The target is large ribosomal subunit protein uL30 from Xanthomonadales.

Target sequence: MAKTKATAAKTIRVRLFKSINGCQERHRVSVRALGLRKLNDVRELVDSPSVRGLVNQVSYLVRIEESA

Starting minibinder sequence: SDERAERVERLFAAALRALVQYPDTMDGFEAELRRLIALVSGNPEMKRLAERFGRVMRARFDEARRAGREIDYDQRLMDDLEEIFAGLLRLARQ

The predicted pose of the binder on its target:
């Protein structure tokens, strides 16, 4: 009896772990576009290529936290 | 002024956020972009930057739609957006 779990639509949890004060303007805009504003803000975002691409551009300010 | 710069930043980010959150439609992006253009329309240079923001994102949206994909927020796109945003903020603070 083996079950194969198909990947369902899911979200990723993204946290701003470094302050955006004093960072370059493009990085501040990208962080705000993810819905993050202040240190330790968290947003659950659809796990999509667009979202992942944006997170990758600011990976030194934000990180993806594992969904349990 | 700082107040004007904050409004510019807020609207620019809101436009991007709309497209990031709803990547299958330009509707939210265009709504926020219209507000940004209205805010800055009294300064022709700022208006041109806001219109360029629209052109850049529409081109990327159309390209992604043709490829059956979502917009790729690659380095070139982010560099273009940074240039536009920095220009808008600089002019808003004058």

All structures and effects on binding described here come from computational prediction, not from laboratory measurement.

## Round 1: R17Q

When the binder took on R17Q, its predicted engagement with the target was enhanced. The starting design could not be placed reliably on the target. In the variant, Q17 in helix 1 hydrogen-bonded to the backbone of target R32 and rested against target A33 and G35. A neutral amide probably suited this basic neighbourhood better than another arginine. The variant became the incumbent, the design on which further mutations were made.

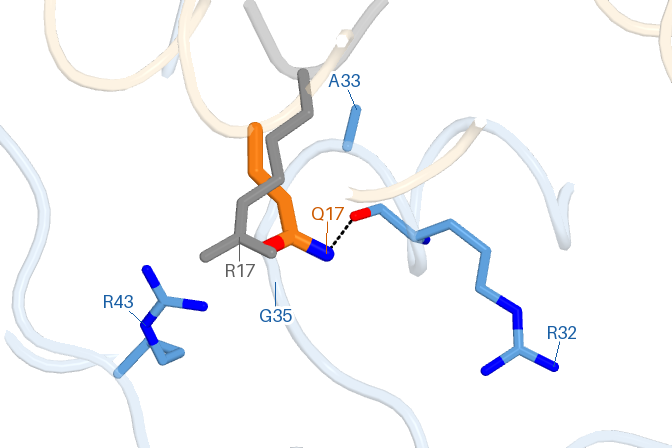
R17Q beside target R32, A33, G35 and R43, with the old side chain gray, the new one orange and target residues blue. Throughout, dashed lines are the polar contacts of just the one model drawn; a bond that most other predictions lack is treated as absent in the text.

## Round 2: Q21H

With Q21H installed, the design was modelled as an inferior binder. Q21, in helix 1, had lain against target L45, whereas histidine only grazed target E44, L45 and V46. The rigid ring may have fitted this strand less well than flexible glutamine.

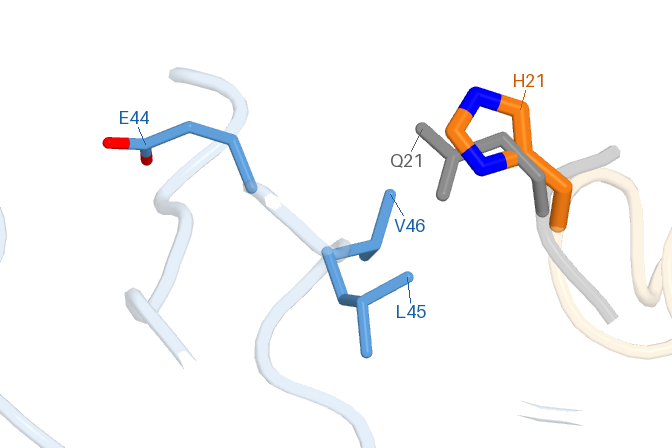
Q21H beside target E44, L45 and V46.

## Round 3: Y73S

Variant Y73S behaved in the prediction as a severely compromised binder. Loop residue Y73 had covered target S50 and L54 while its backbone hydrogen-bonded to target Q57. With serine, no dependable binding arrangement emerged, suggesting that the large aromatic side chain anchored the loop.

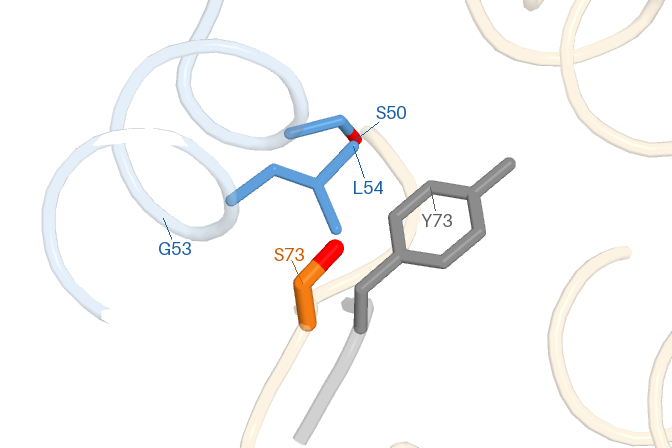
Y73S with target S50, G53 and L54.

## Round 4: L81D

The bottom line on L81D was poorer predicted binding. L81, in helix 4, had only brushed target V29, and aspartate made no lasting contact. New contacts arose elsewhere, including a salt bridge from binder E6 to target R32, but binder Q17 lost its hydrogen bond. A charge at this hydrophobic position may have disturbed how the helices sat together.

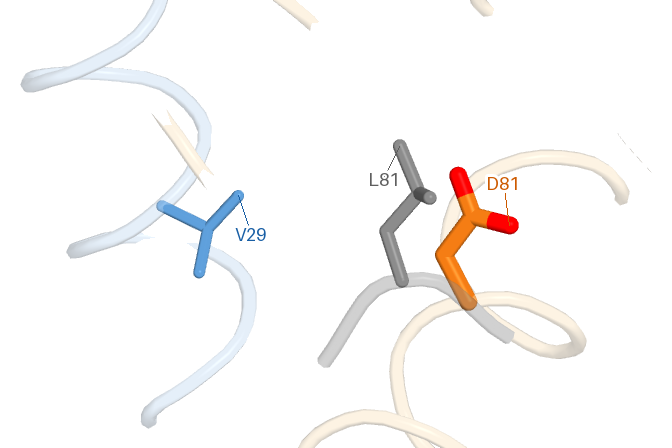
L81D near target V29.

## Round 5: E82Y

For the E82Y variant, computed affinity held roughly steady. Both side chains leaned on target R26 from helix 4, so the negative charge appeared dispensable. Binder Q17, E70 and Y73 lost hydrogen bonds to the target, and the contacts do not explain why this cost so little. The incumbent kept E82.

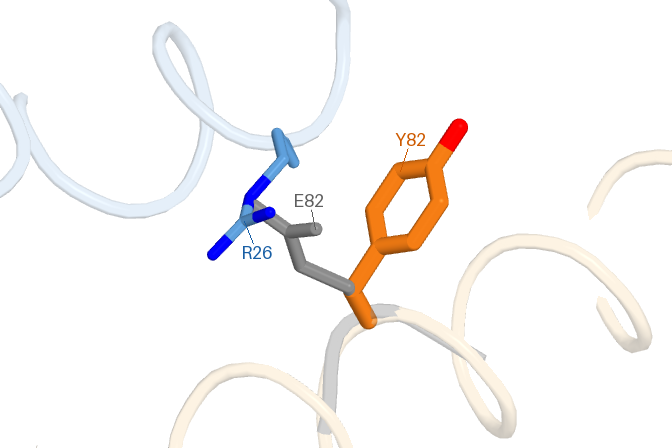
E82Y beside target R26, with the old binder superimposed on the new pose.

## Round 6: I71N

Once the binder carried I71N, its expected engagement was greatly impaired. Loop residue I71 had hydrogen-bonded through its backbone to target S50, and the variant could not be positioned with confidence. Asparagine offers the same backbone atoms, so the hydrophobic isoleucine probably helped hold the loop in shape.

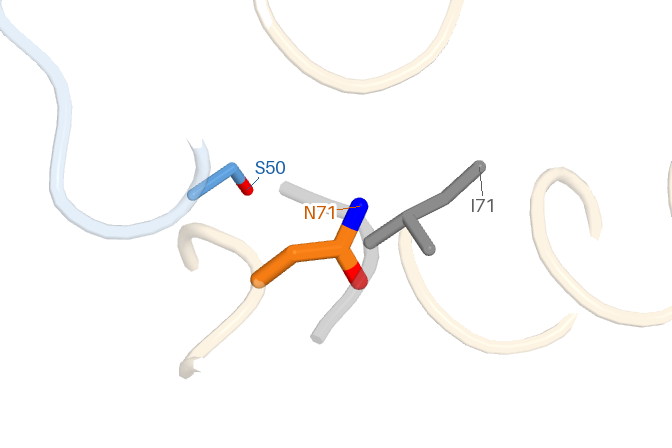
I71N near target S50, with the variant superimposed on the earlier design's pose.

## Round 7: E9Q

Installing E9Q gave a binder predicted to be inferior. E9, in helix 1, had lain along target R32 and formed a salt bridge with it. Glutamine kept the packing but offered a neutral hydrogen bond instead. Since the two side chains are similar in size, the loss pointed to charge.

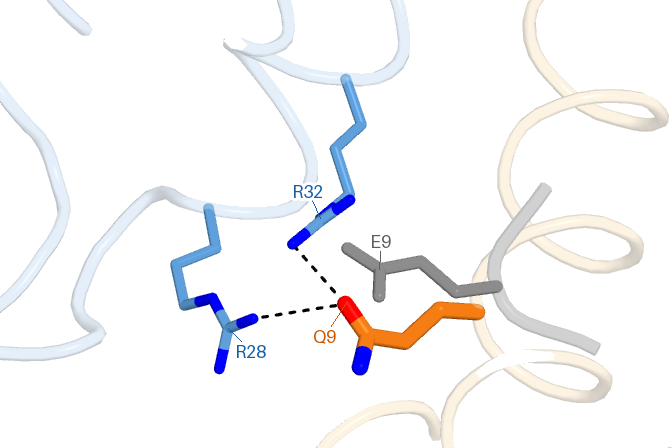
E9Q with target R28 and R32.

## Round 8: L16V

Variant L16V was modelled as a compromised binder. Leucine and valine both met target A33 from helix 1, but the variant lost the hydrogen bond from binder Q17 to the backbone of target R32. Valine is shorter and less suited to helices, and may have shifted its neighbour.

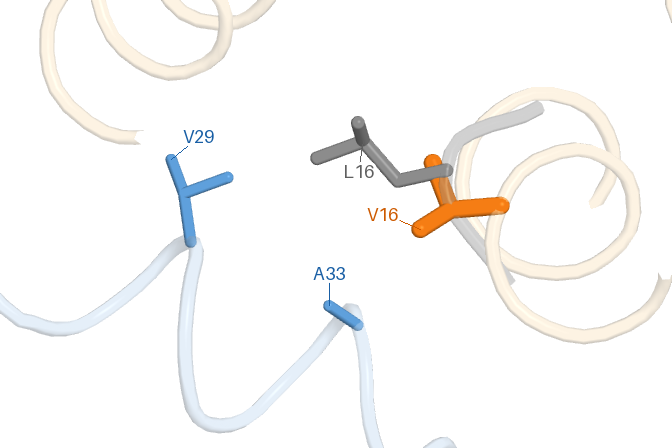
L16V beside target V29 and A33.

## Round 9: E70P

The verdict on E70P was essentially unaffected binding in the model. Loop residue E70 had hydrogen-bonded to target S48 and S50, while proline sat against target P49. Nonpolar contact and a stiffer loop may have offset the missing bonds. The mutation was not carried forward.

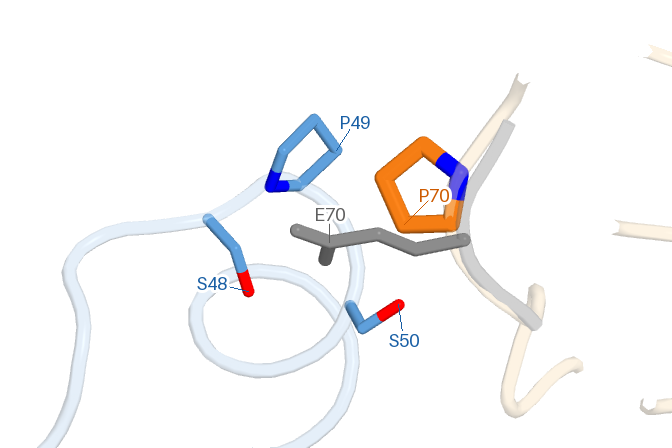
E70P with target S48, P49 and S50.

## Round 10: E82R

For the E82R variant, predicted affinity declined. Arginine still touched target R26, but binder Q17 lost its hydrogen bond to target R32 and its contact with target G35. Neutral tyrosine had been tolerated here despite losing that same bond, so repulsion between the arginines was a plausible cause.

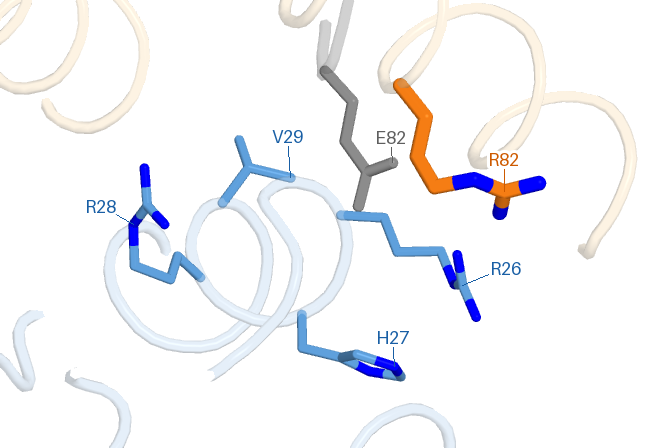
E82R near target R26, H27, R28 and V29.

## Round 11: D24P

When the binder took on D24P, its modelled engagement was impaired. Loop residue D24 had no consistent contact with the target, yet the variant lacked a reliable placement. The contacts do not explain this, though proline may have restricted the backbone just after helix 1.

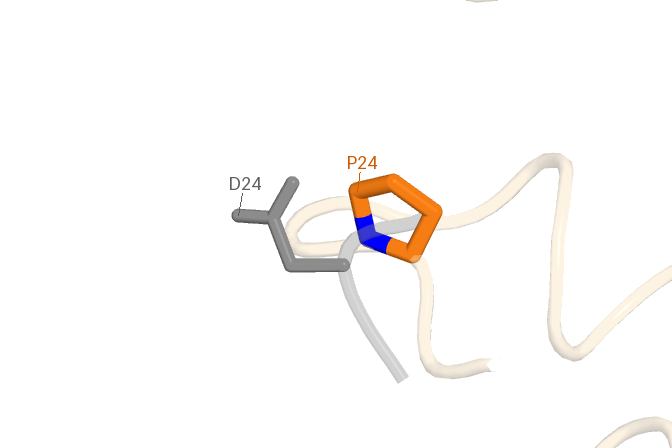
D24P, with no target residue near enough to be drawn.

## Round 12: R93D

With R93D installed, the design was predicted to be a roughly equivalent binder. Neither residue engaged the target steadily from the end of helix 4, which probably explains why even a charge reversal mattered little. The incumbent still carried only R17Q.

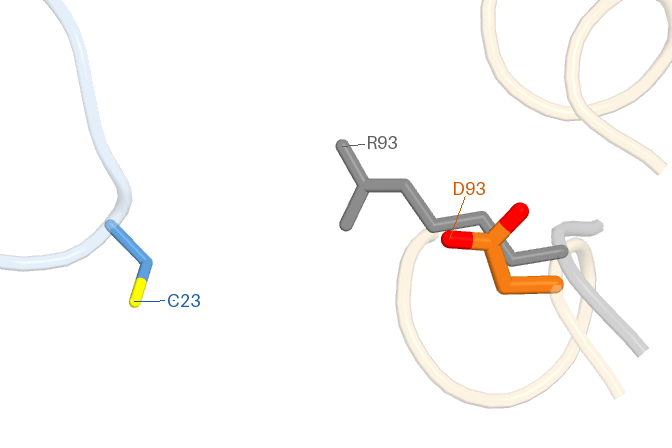
R93D with target C23.

## Round 13: R10D

Variant R10D behaved computationally as an improved binder. R10, in helix 1, had made no stable contact, whereas aspartate formed salt bridges with target R32 and R37. Binder E6 also gained one with target R37. This charge reversal faced a basic patch, where it probably turned repulsion into attraction. R10D joined R17Q in the incumbent.

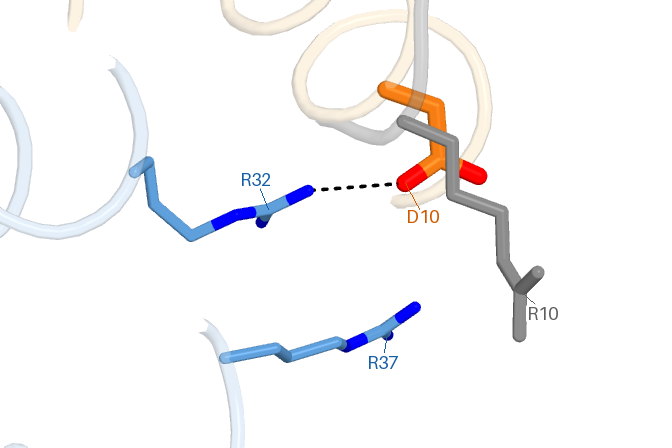
R10D beside target R32 and R37.

## Round 14: Y73S

The bottom line on Y73S, now made alongside R10D, was far poorer predicted binding. Serine hydrogen-bonded to the backbone of target S50 and touched target S50 and G53, but tyrosine's contacts with target L54 and Q57 were gone. Elsewhere, binder E82 gained a salt bridge to target R26, while binder E6 lost its bridge and the loop's hydrogen bonds rearranged. New polar contacts apparently could not replace the ring.

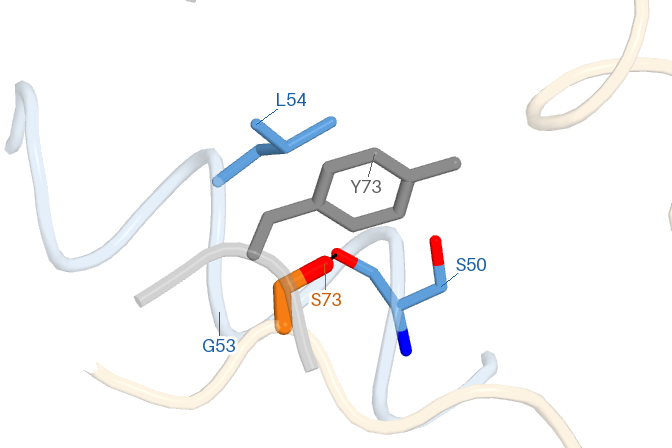
Y73S near target S50, G53 and L54.

## Round 15: E9D

For the E9D variant, computed affinity improved. E9 had formed salt bridges with target R28 and R32. Aspartate kept only the latter, while binder F85 gained contact with target R28. Unlike glutamine, aspartate preserved the charge, and its shorter reach may have freed that arginine to meet the phenyl ring. E9D entered the incumbent.

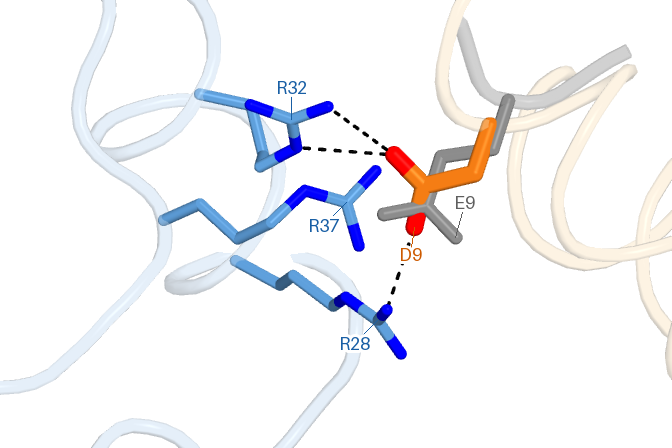
E9D with target R28, R32 and R37.

## Round 16: Y73V

Once the binder carried Y73V, its predicted engagement was severely impaired. Valine still touched target S50 and L54, but the backbone hydrogen bond to target Q57 disappeared. Binder V20 and M78 also lost contact with target L54, and binder E82 with target V29. Together with the serine results, this suggested that tyrosine's bulk and shape mattered beyond hydrophobicity alone.

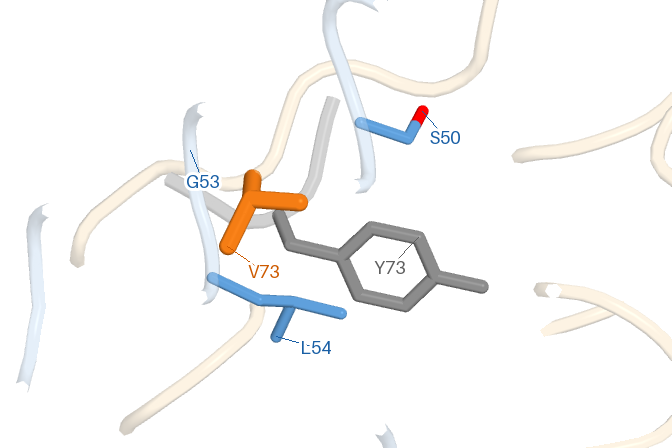
Y73V beside target S50, G53 and L54.

## Round 17: F85Y

Installing F85Y gave an approximately equivalent binder in the model. F85, in helix 4, had rested on target R28 and V29, and tyrosine retained only the valine contact. Either ring seemed adequate, with no evident benefit from the hydroxyl. The incumbent kept F85.

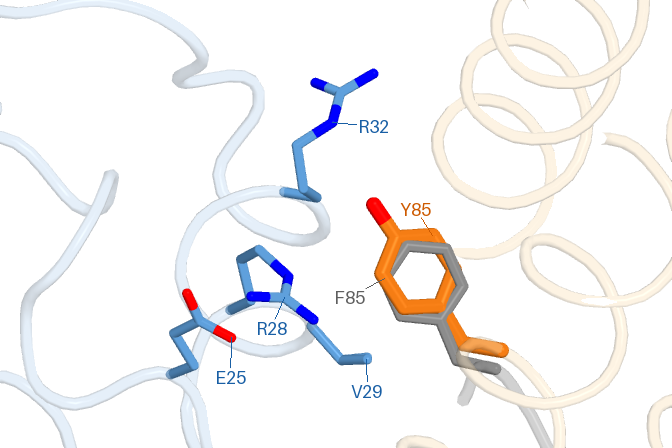
F85Y with target E25, R28, V29 and R32.

## Round 18: E82G

Variant E82G was predicted to be an improved binder. E82 had pressed against target E25, R26 and V29, which glycine scarcely reached. However, binder M78 now lay against target R26, and binder D79 formed a salt bridge with it. Removing the side chain probably made room for these neighbours, as bulky tyrosine and arginine could not. E82G was carried forward.

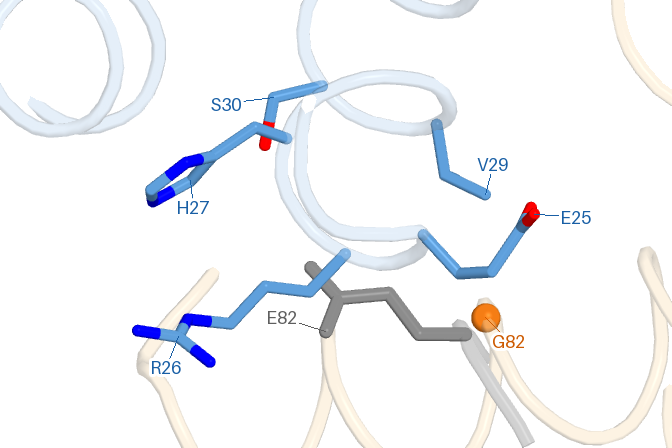
E82G near target E25, R26, H27, V29 and S30.

## The best design and what the target wants

The best design combined E9D, R10D, R17Q and E82G. It had a confidently modelled interface and was predicted to bind far better than the start.

Final sequence: SDERAERVDDLFAAALQALVQYPDTMDGFEAELRRLIALVSGNPEMKRLAERFGRVMRARFDEARRAGREIDYDQRLMDDLGEIFAGLLRLARQ

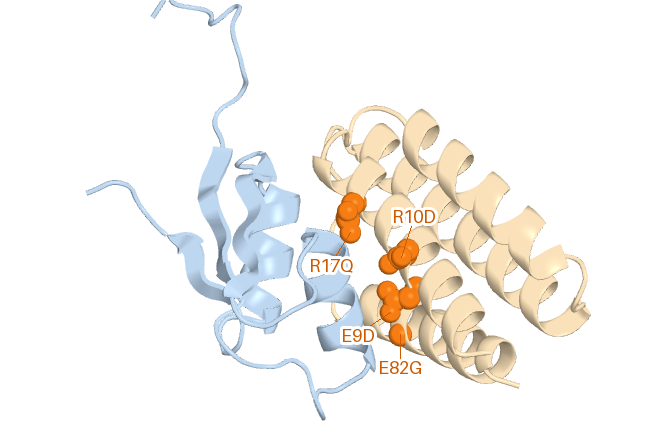
The whole final complex, with the target pale blue, the binder pale orange and side chains that differ from the start as orange spheres.

On binder helix 1, the predictions favored aspartates at positions 9 and 10, which in the final design together paired with target R28, R32 and R37. They also favored leucine at 16 against target A33, glutamine at 17 for the backbone of target R32, and glutamine at 21 against target L45.

In the binder's loop before helix 4, they strongly favored hydrophobic I71 and the large aromatic Y73, around target S50 and L54, while position 70 tolerated proline. On helix 4, they favored leucine at 81 and an aromatic ring at 85 over target V29, with glycine at 82 alongside the contacts from binder M78 and D79 to target R26.

The predictions argued against arginine at binder positions 10, 17 and 82, neutralizing position 9, a negative charge at 81 and proline at 24. Most of all, they disfavored polar asparagine at 71 and small side chains at 73.